# An antibody Fv against an Spx/MgsR family regulator

The target was an Spx/MgsR family RNA polymerase-binding regulatory protein from a Tissierellia bacterium.

Target sequence: MTRLFCIDRCTTCQAAKKDLKERGVAYDSIDLKTDPPTKEELTRWIKQHPRGIAAFFNTSGILYRELDMKTKRKELSEEELVELLSSEGMLVKRPILEYQGEVIVGYKKEMYEDFFDAK

Starting Fv: VH: QVQLVESGGGVVQPGRSLRLSCAASGFTVYDYNMHWVRQAPGKGLEWVAVMAGESYLTDYVDSVKGRFTISRDNSKNTLYLQMNRLRAEDTAVYYCARLEISFSRKYSSSSEIRRDVWGQGTTVTVSS VL: DIQMTQSPSSLSASVGDRVTITCRASQGIDDDLGWYQQKPGKAPKRLIYAADILESGVPSRFSGSGSGTEFTLTISSVQPEDFVTYYCLQLFQLPFTFGGGTKVEIK

Predicted starting complex, target first:
């Protein structure tokens, strides 16, 4: 129902978990390393996000730089990029909160406030 | 052939309301992030609002928050901008746009995926 | 909000000149930047997306470069139809924001 995609020892992930706890929102914690989002989940989320697929890349990550994803993402189709994100969880921007079928990517206190206040 | 056509502009007094329409053809509005962009006479472009594809997520430039509402009617394949409590500074040409956010040069899924689509605009004049 | 500082606000050029327009973002926006051309009385037209990818059907004399905070649109040899206004648009963070525009005028 409610899922939070994260990795261990992630500061923004810990901030998101604290925020959800303070709101009394129960959630399943999903480890991005072992259980990245599926292609179907990513395809759905990309259509919902105003920034599209760009929102889902961890552009500051080591793997992003090592794979030269800045170049590679321009030469791959959206389907190929979704395949990469679903197979390489360390390329995925974190945290991802899925709540009531909607998705938020990243963490800022104001962003969570706006999202939950609209509920 | 992909097209957006705006309508509903006009001359209104400050404090009044107006609803703009943006009829789409050649694609399904629900599937895409849809935007309103405006341009005051002799001025630059200003982004106004977005309605996210396949959702009801919206956002607005601060100057219109609480006054403007973006919406869509999927049965009519039409995007709307409800403009309440209009001010003189809202005077502008209003464009409806599909702003495609893609990074790929590769066209394998569709040649239309990376194309921006803009209407020709509808003029709103707010004056006493 | 991300401020886009576009320069110059206007410039004069002769047909055949190389024209360079810049946009600076108030914070990093990766390469989430588009370049738009607007003819008087017409809707904007996208020339460049993702900072450096040329839109289909746009002449090869247009090119984009940059990432992070500094971006450049270049017209390698300005043609008569290019004496119009250009805008950058950041698509990194809502609210999306345009640069102030650059009017390219014939000398």
């Amino acid at each position: 129902m409610t899922r939070l995609f994260c990795i261990d020892r992630c500061t923004t992930c810990q901030a998101a978990k604290k925020d959800l706890k303070e709101r009394g929102v129960a959630y399943d914690s999903i480890d991005l390393k072992t259980d990245p989002p599926t292609k179907e989940e990513l395809t759905r989320w990309i259509k919902q996000h105003p920034r599209g697929i760009a929102a889902f890349f961890n552009t500051s990550g080591i793997l992003y730089r090592e794979l030269d994803m800045k170049t590679k993402r321009k030469e791959l189709s959206e389907e190929e990029l979704v395949e990469l994100l679903s197979s390489e969880g360390m390329l995925v921007k974190r945290p991802i909160l899925e709540y009531q079928g909607e998705v938020i990517v990243g963490y800022k206190k104001e962003m969570y406030e706006d999202f939950f206040d609209a509920k | 052939q992909v097209q957006l056509v705006e309508s509903g502009g006009g001359v209104v007094q400050p404090g009044r309301s107006l609803r703009l329409s943006c009829a789409a053809s050649g694609f399904t509005v629900y599937d895409y992030n849809m935007h309103w962009v405006r341009q005051a006479p002799g001025k630059g472009l200003e982004w106004v609002a977005v309605m996210a594809g396949e959702s009801y997520l919206t956002d607005y430039v601060d100057s219109v928050k609480g006054r403007f509402t973006i919406s869509r009617d999927n049965s009519k394949n039409t995007l709307y901008l409800q403009m309440n409590r209009l001010r003189a500074e809202d005077t502008a040409v209003y464009y409806c746009a599909r702003l495609e956010i893609s990074f790929s040069r590769k066209y394998s899924s569709s040649s239309e995926i990376r194309r921006d689509v803009w209407g020709q605009g509808t003029t709103v004049t707010v004056s006493s | 909000d991300i401020q886009m500082t576009q320069s110059p606000s206007s410039l004069s050029a002769s047909v055949g000149d190389r024209v360079t327009i810049t946009c600076r973002a108030s914070q990093g926006i990766d390469d989430d930047l588009g370049w738009y051309q607007q003819k008087p009385g017409k809707a904007p037209k996208r020339l460049i997306y993702a900072a450096d990818i040329l839109e289909s059907g746009v002449p090869s004399r247009f090119s984009g470069s940059g990432s992070g905070t500094e971006f450049t649109l270049t017209i390698s040899s300005v043609q008569p139809e290019d004496f119009v206004t250009y805008y950058c648009l950041q698509l990194f963070q809502l609210p999306f924001t345009f640069g102030g525009g650059t009017k390219v005028e014939i000398k």

Numbering runs sequentially along each chain. All structures and outcomes were computed, and none was tested experimentally.

The site centred on two target stretches, K47 to A54 and K70 to E80, both bearing basic residues. Initially, heavy-chain CDR-H1 and CDR-H2 lay around target Q48 and P50, CDR-H3 spanned both stretches, and light-chain aspartates paired with target R51, R73 and K74. Each step modified the template, meaning the best design so far.

## The loops around target P50, R51 and K74

Step 1 combined heavy-chain S to G at position 104 with light-chain F to E at position 92, and was predicted to be harmful. The serine had hydrogen-bonded to the backbone of target L76, and the phenylalanine's backbone to target R51. The variant could not be placed reliably. Losing the hydroxyl may have mattered, but neither substitution was isolated.

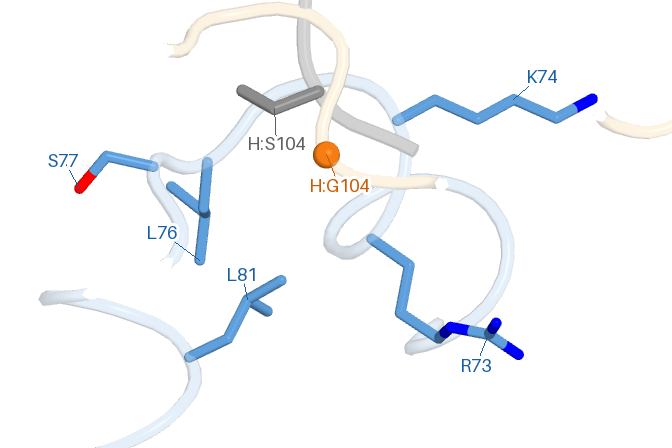
Heavy-chain S to G at position 104 near target K74 and L76, with the old side chain gray, the new orange and target residues blue. These views use one predicted model apiece and draw its polar contacts as dashes; the text goes by what most predictions agree on, which may be fewer bonds.

Step 2, heavy-chain S to D at position 104 alone, was predicted to be damaging and left the binding geometry uncertain. Serine can donate a hydrogen bond to a backbone carbonyl, whereas neither aspartate nor glycine offers a side-chain donor. That suggested a role for the bond to target L76.

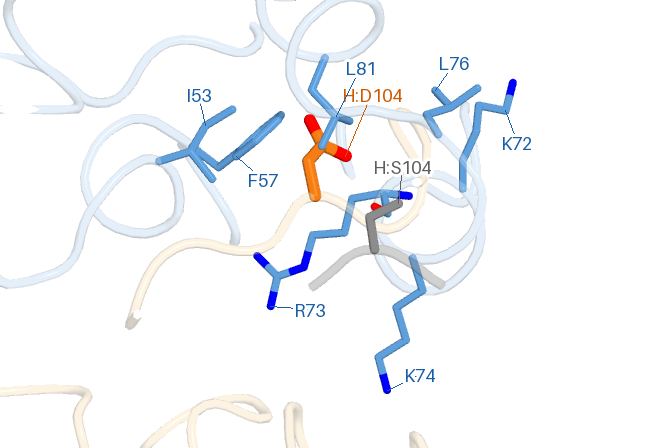
Heavy-chain S to D at position 104, overlaid on the template's pose near target R73, K74 and L76.

In step 3, heavy-chain N to Y at position 33 and light-chain I to L at position 53 were predicted to be harmful together. The asparagine had bonded to the backbone of target H49 and rested on P50, while the isoleucine lay against target K74. No dependable complex emerged; perhaps tyrosine was too bulky so near the backbone.

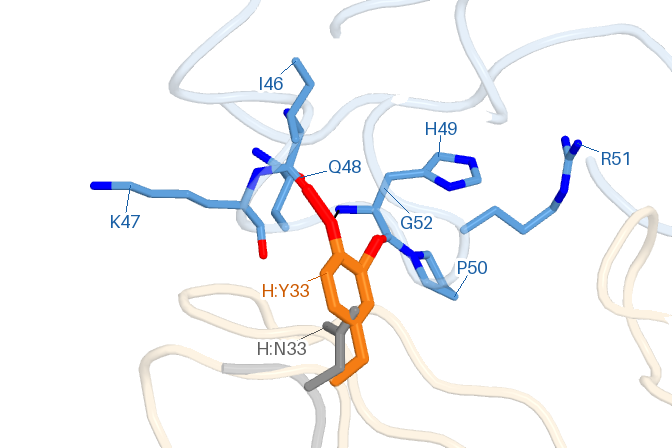
Heavy-chain N to Y at position 33, beside target H49 and P50.

Step 4 paired heavy-chain S to Y at position 55 with light-chain D to N at position 52, and the predicted effect was damaging. The serine had touched target Q48, and the aspartate had formed a salt bridge with target K74. Added bulk or lost charge could have been responsible, but the new contacts were unresolved.

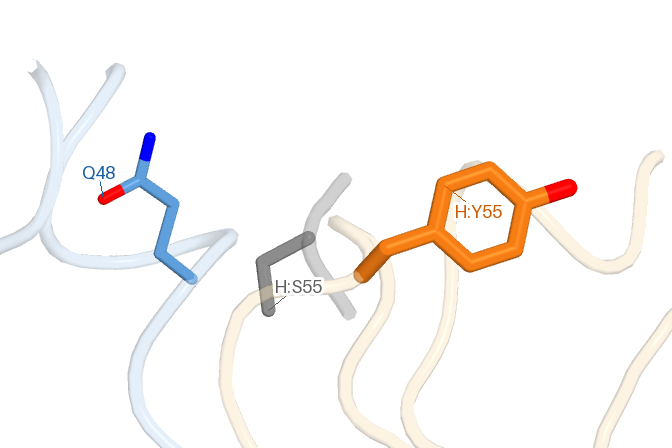
Heavy-chain S to Y at position 55, overlaid on the template's pose beside target Q48.

Light-chain L to T at position 91, in step 5, was predicted to be harmful, so the starting design remained the template. The leucine had only grazed target R51, and contacts did not explain why the variant lacked a reliable placement.

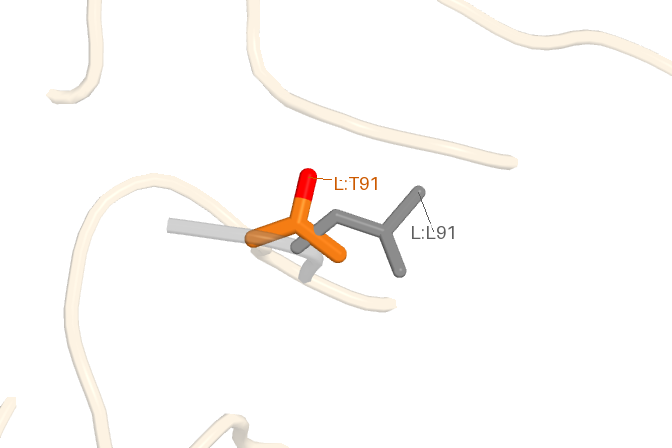
Light-chain L to T at position 91, with no target residue close enough to draw.

## The base of CDR-H3

Step 6, heavy-chain R to K at position 114, was predicted to be advantageous and gave a new template. Neither residue consistently touched the target. Elsewhere, the backbone of heavy-chain F103 gained a hydrogen bond to target R73, and heavy-chain S104 settled against target K74 and bonded to its backbone. The substitution may have acted indirectly, by adjusting how the loop sat.

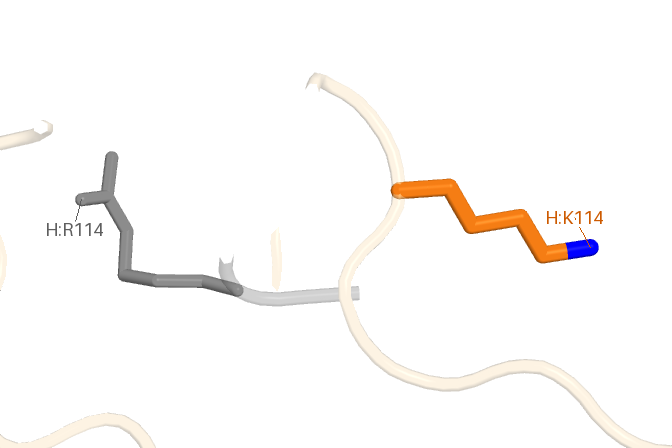
Heavy-chain R to K at position 114, with the old binder overlaid on the new pose and no target residue nearby.

## CDR-H2 and target K47 to P50

In step 7, heavy-chain S to G at position 55 and L to F at position 57 were predicted to be helpful, and both were kept. Glycine gave up serine's contact with target Q48, while position 57 shifted from target E102 to P50. Heavy-chain N33 gained a bond to that proline's backbone, although light-chain D30 and F96 lost contacts with target T59 and R51, respectively. Aromatic rings stack well on proline, which may have contributed.

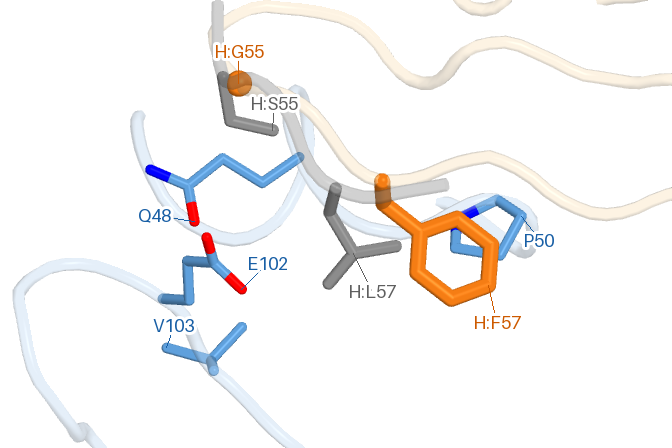
Heavy-chain S to G at position 55 and L to F at position 57, near target Q48, P50 and E102.

Step 8 brought heavy-chain E to Q at position 54 and Y to N at position 56, a pair predicted to be advantageous and carried forward. Glutamine stayed against target K47 but lost glutamate's salt bridge. Asparagine just brushed target E102, whereas tyrosine had made no lasting contact. These contacts did not account for the gain.

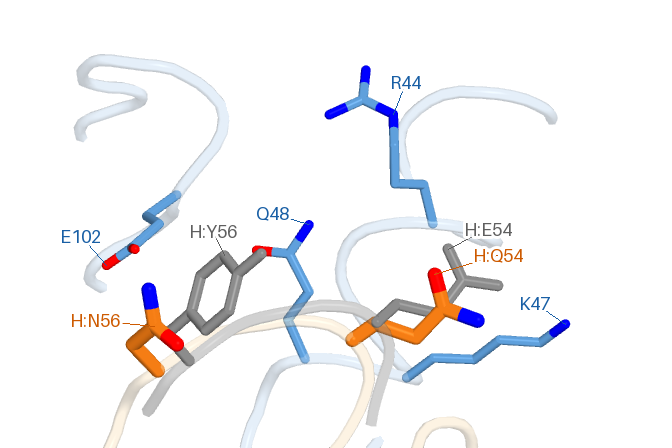
Heavy-chain E to Q at position 54 and Y to N at position 56, near target K47, Q48 and E102.

## Across both target stretches

Step 9, heavy-chain N to Q at position 33 with R to H at position 105, was predicted to be severely damaging. Glutamine kept the bond to the backbone of target H49 and also engaged P50. Histidine bonded to the backbone of target K74, but arginine's backbone-to-backbone bond there and its salt bridge with target E75 disappeared. Heavy-chain F103 and S104 also lost bonds to target R73 and K74, suggesting that CDR-H3 had loosened.

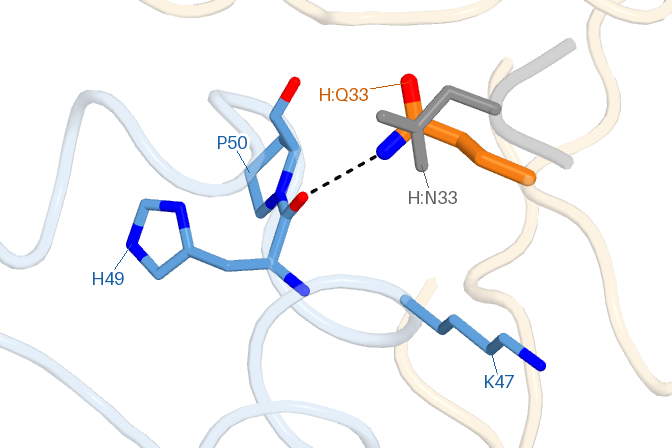
Heavy-chain N to Q at position 33, near target K47, H49 and P50.

For step 10, heavy-chain F to L at position 57 with light-chain D to W at position 52 was predicted to be very harmful. It removed both the ring against target P50 and a charge paired with target K74. Either loss could have mattered, and no trustworthy arrangement was found.

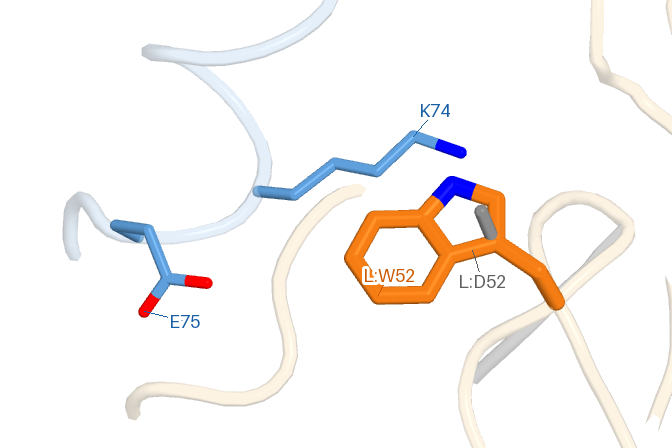
Light-chain D to W at position 52, near target K74 and E75.

Heavy-chain N to L at position 33 and light-chain F to D at position 96 made step 11, predicted to be strongly damaging. The complex was unresolved. Leucine's side chain could not reproduce the bond to target H49, and aspartate put a possibly unwelcome charge where phenylalanine had skimmed target P50 and R51.

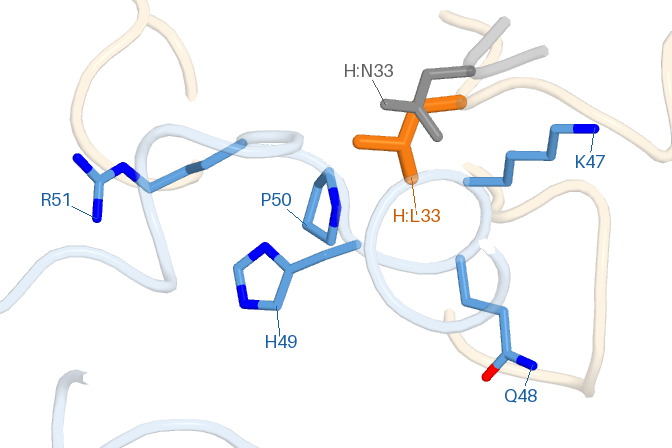
Heavy-chain N to L at position 33, overlaid on the template's pose near target H49 and P50.

Step 12 joined heavy-chain A to R at position 52 with Q to E at position 54 and was predicted to be highly harmful, leaving the step 8 template in place. Alanine had lightly touched target Q48 and P50, and glutamine had rested on target K47; the variant's placement was uncertain. Since earlier templates had accommodated glutamate, crowding by arginine seemed the likelier cause.

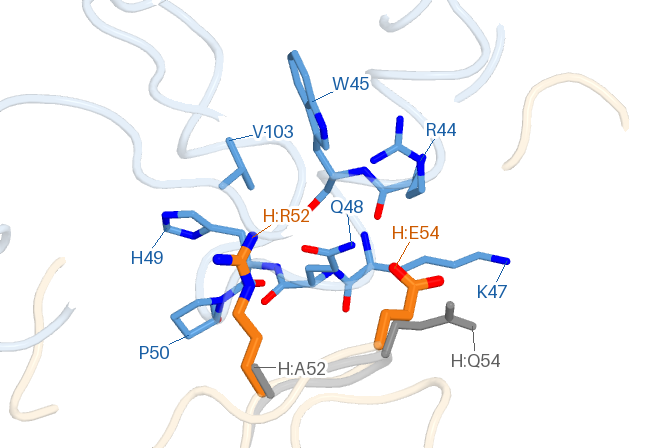
Heavy-chain A to R at position 52 and Q to E at position 54, overlaid on the template's pose near target K47, Q48 and P50.

## Around target R51 and R73

In step 13, heavy-chain I to T at position 101 and F to Q at position 103 were predicted to be helpful and entered the template. Threonine preserved isoleucine's packing against target R51 and added a hydrogen bond to its backbone. Glutamine exchanged phenylalanine's backbone bond to target R73, and its packing against target I53, A54, F57, R73 and L81, for a side-chain bond to R73. Heavy-chain S104 and light-chain D31 lost their links to that arginine. The new polar bonds may have outweighed these losses, though neither substitution was tested alone.

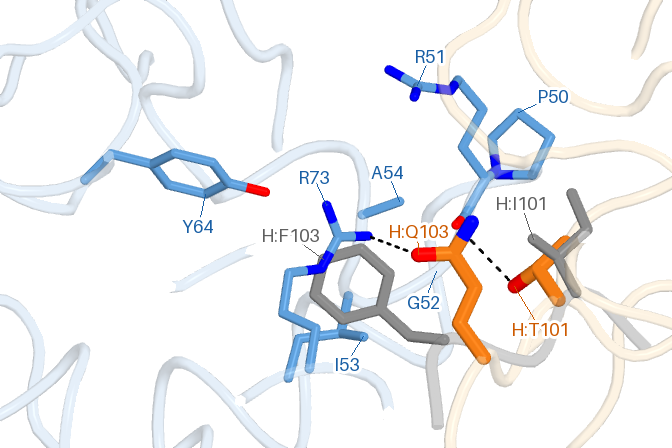
Heavy-chain I to T at position 101 and F to Q at position 103, near target R51, I53, A54 and R73.

Step 14, heavy-chain G to S at position 55 with light-chain F to N at position 92, was predicted to be very damaging and was discarded. Glycine had made no stable contact, while phenylalanine had lain against target R51 and bonded to it through the backbone. With no reliable complex to inspect, lost packing and reduced loop flexibility both remained plausible.

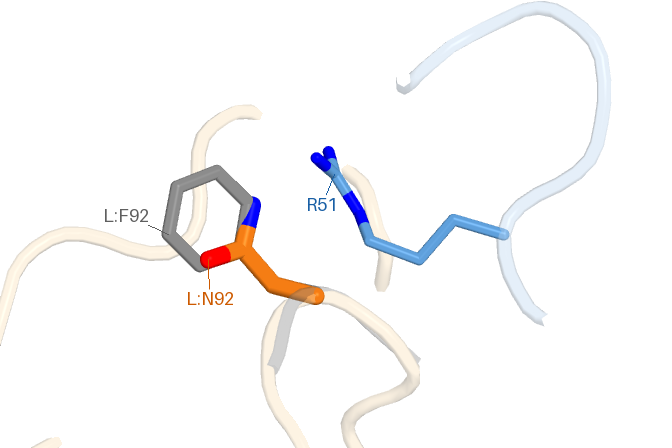
Light-chain F to N at position 92, overlaid on the template's pose beside target R51.

## The whole interface

The best design came from step 13. It was predicted to be far better than the start, with a confidently modelled interface.

Final Fv: VH: QVQLVESGGGVVQPGRSLRLSCAASGFTVYDYNMHWVRQAPGKGLEWVAVMAGQGNFTDYVDSVKGRFTISRDNSKNTLYLQMNRLRAEDTAVYYCARLETSQSRKYSSSSEIKRDVWGQGTTVTVSS VL: DIQMTQSPSSLSASVGDRVTITCRASQGIDDDLGWYQQKPGKAPKRLIYAADILESGVPSRFSGSGSGTEFTLTISSVQPEDFVTYYCLQLFQLPFTFGGGTKVEIK

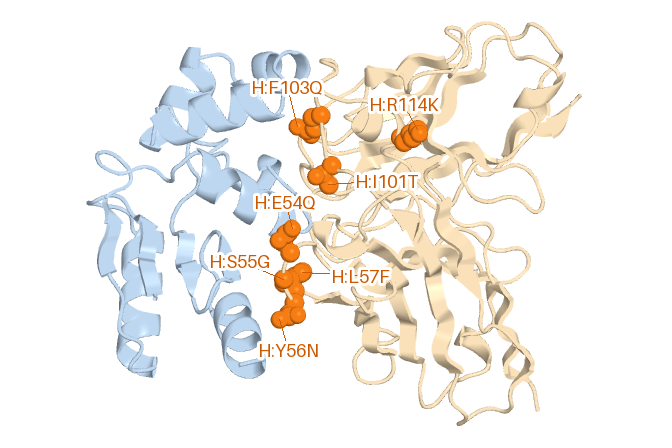
The final complex, with the target pale blue, the binder pale orange and side chains differing from the start as orange spheres.

The predictions favored hydrogen bonds to the target's exposed backbone, from compact polar side chains at heavy-chain N33, T101 and S104. Complementary charges surrounded them: light-chain D31 and D52 met target K74, light-chain D32 met target R51, and heavy-chain R105 and K106 met target E75 and E80. Aromatic rings supplied packing, with heavy-chain F57 and light-chain F96 on target P50, and light-chain F92 on target R51. Heavy-chain K114 was favored on its own, and heavy-chain Q54, G55, N56 and Q103 as members of pairs.

The predictions argued most directly against aspartate at heavy-chain 104 and threonine at light-chain 91. Paired substitutions suggested also avoiding larger or nonpolar residues at heavy-chain 33, bulk at heavy-chain 52 and 55, loss of charge at heavy-chain 105 or light-chain 52, and removal of the rings around target P50 and R51.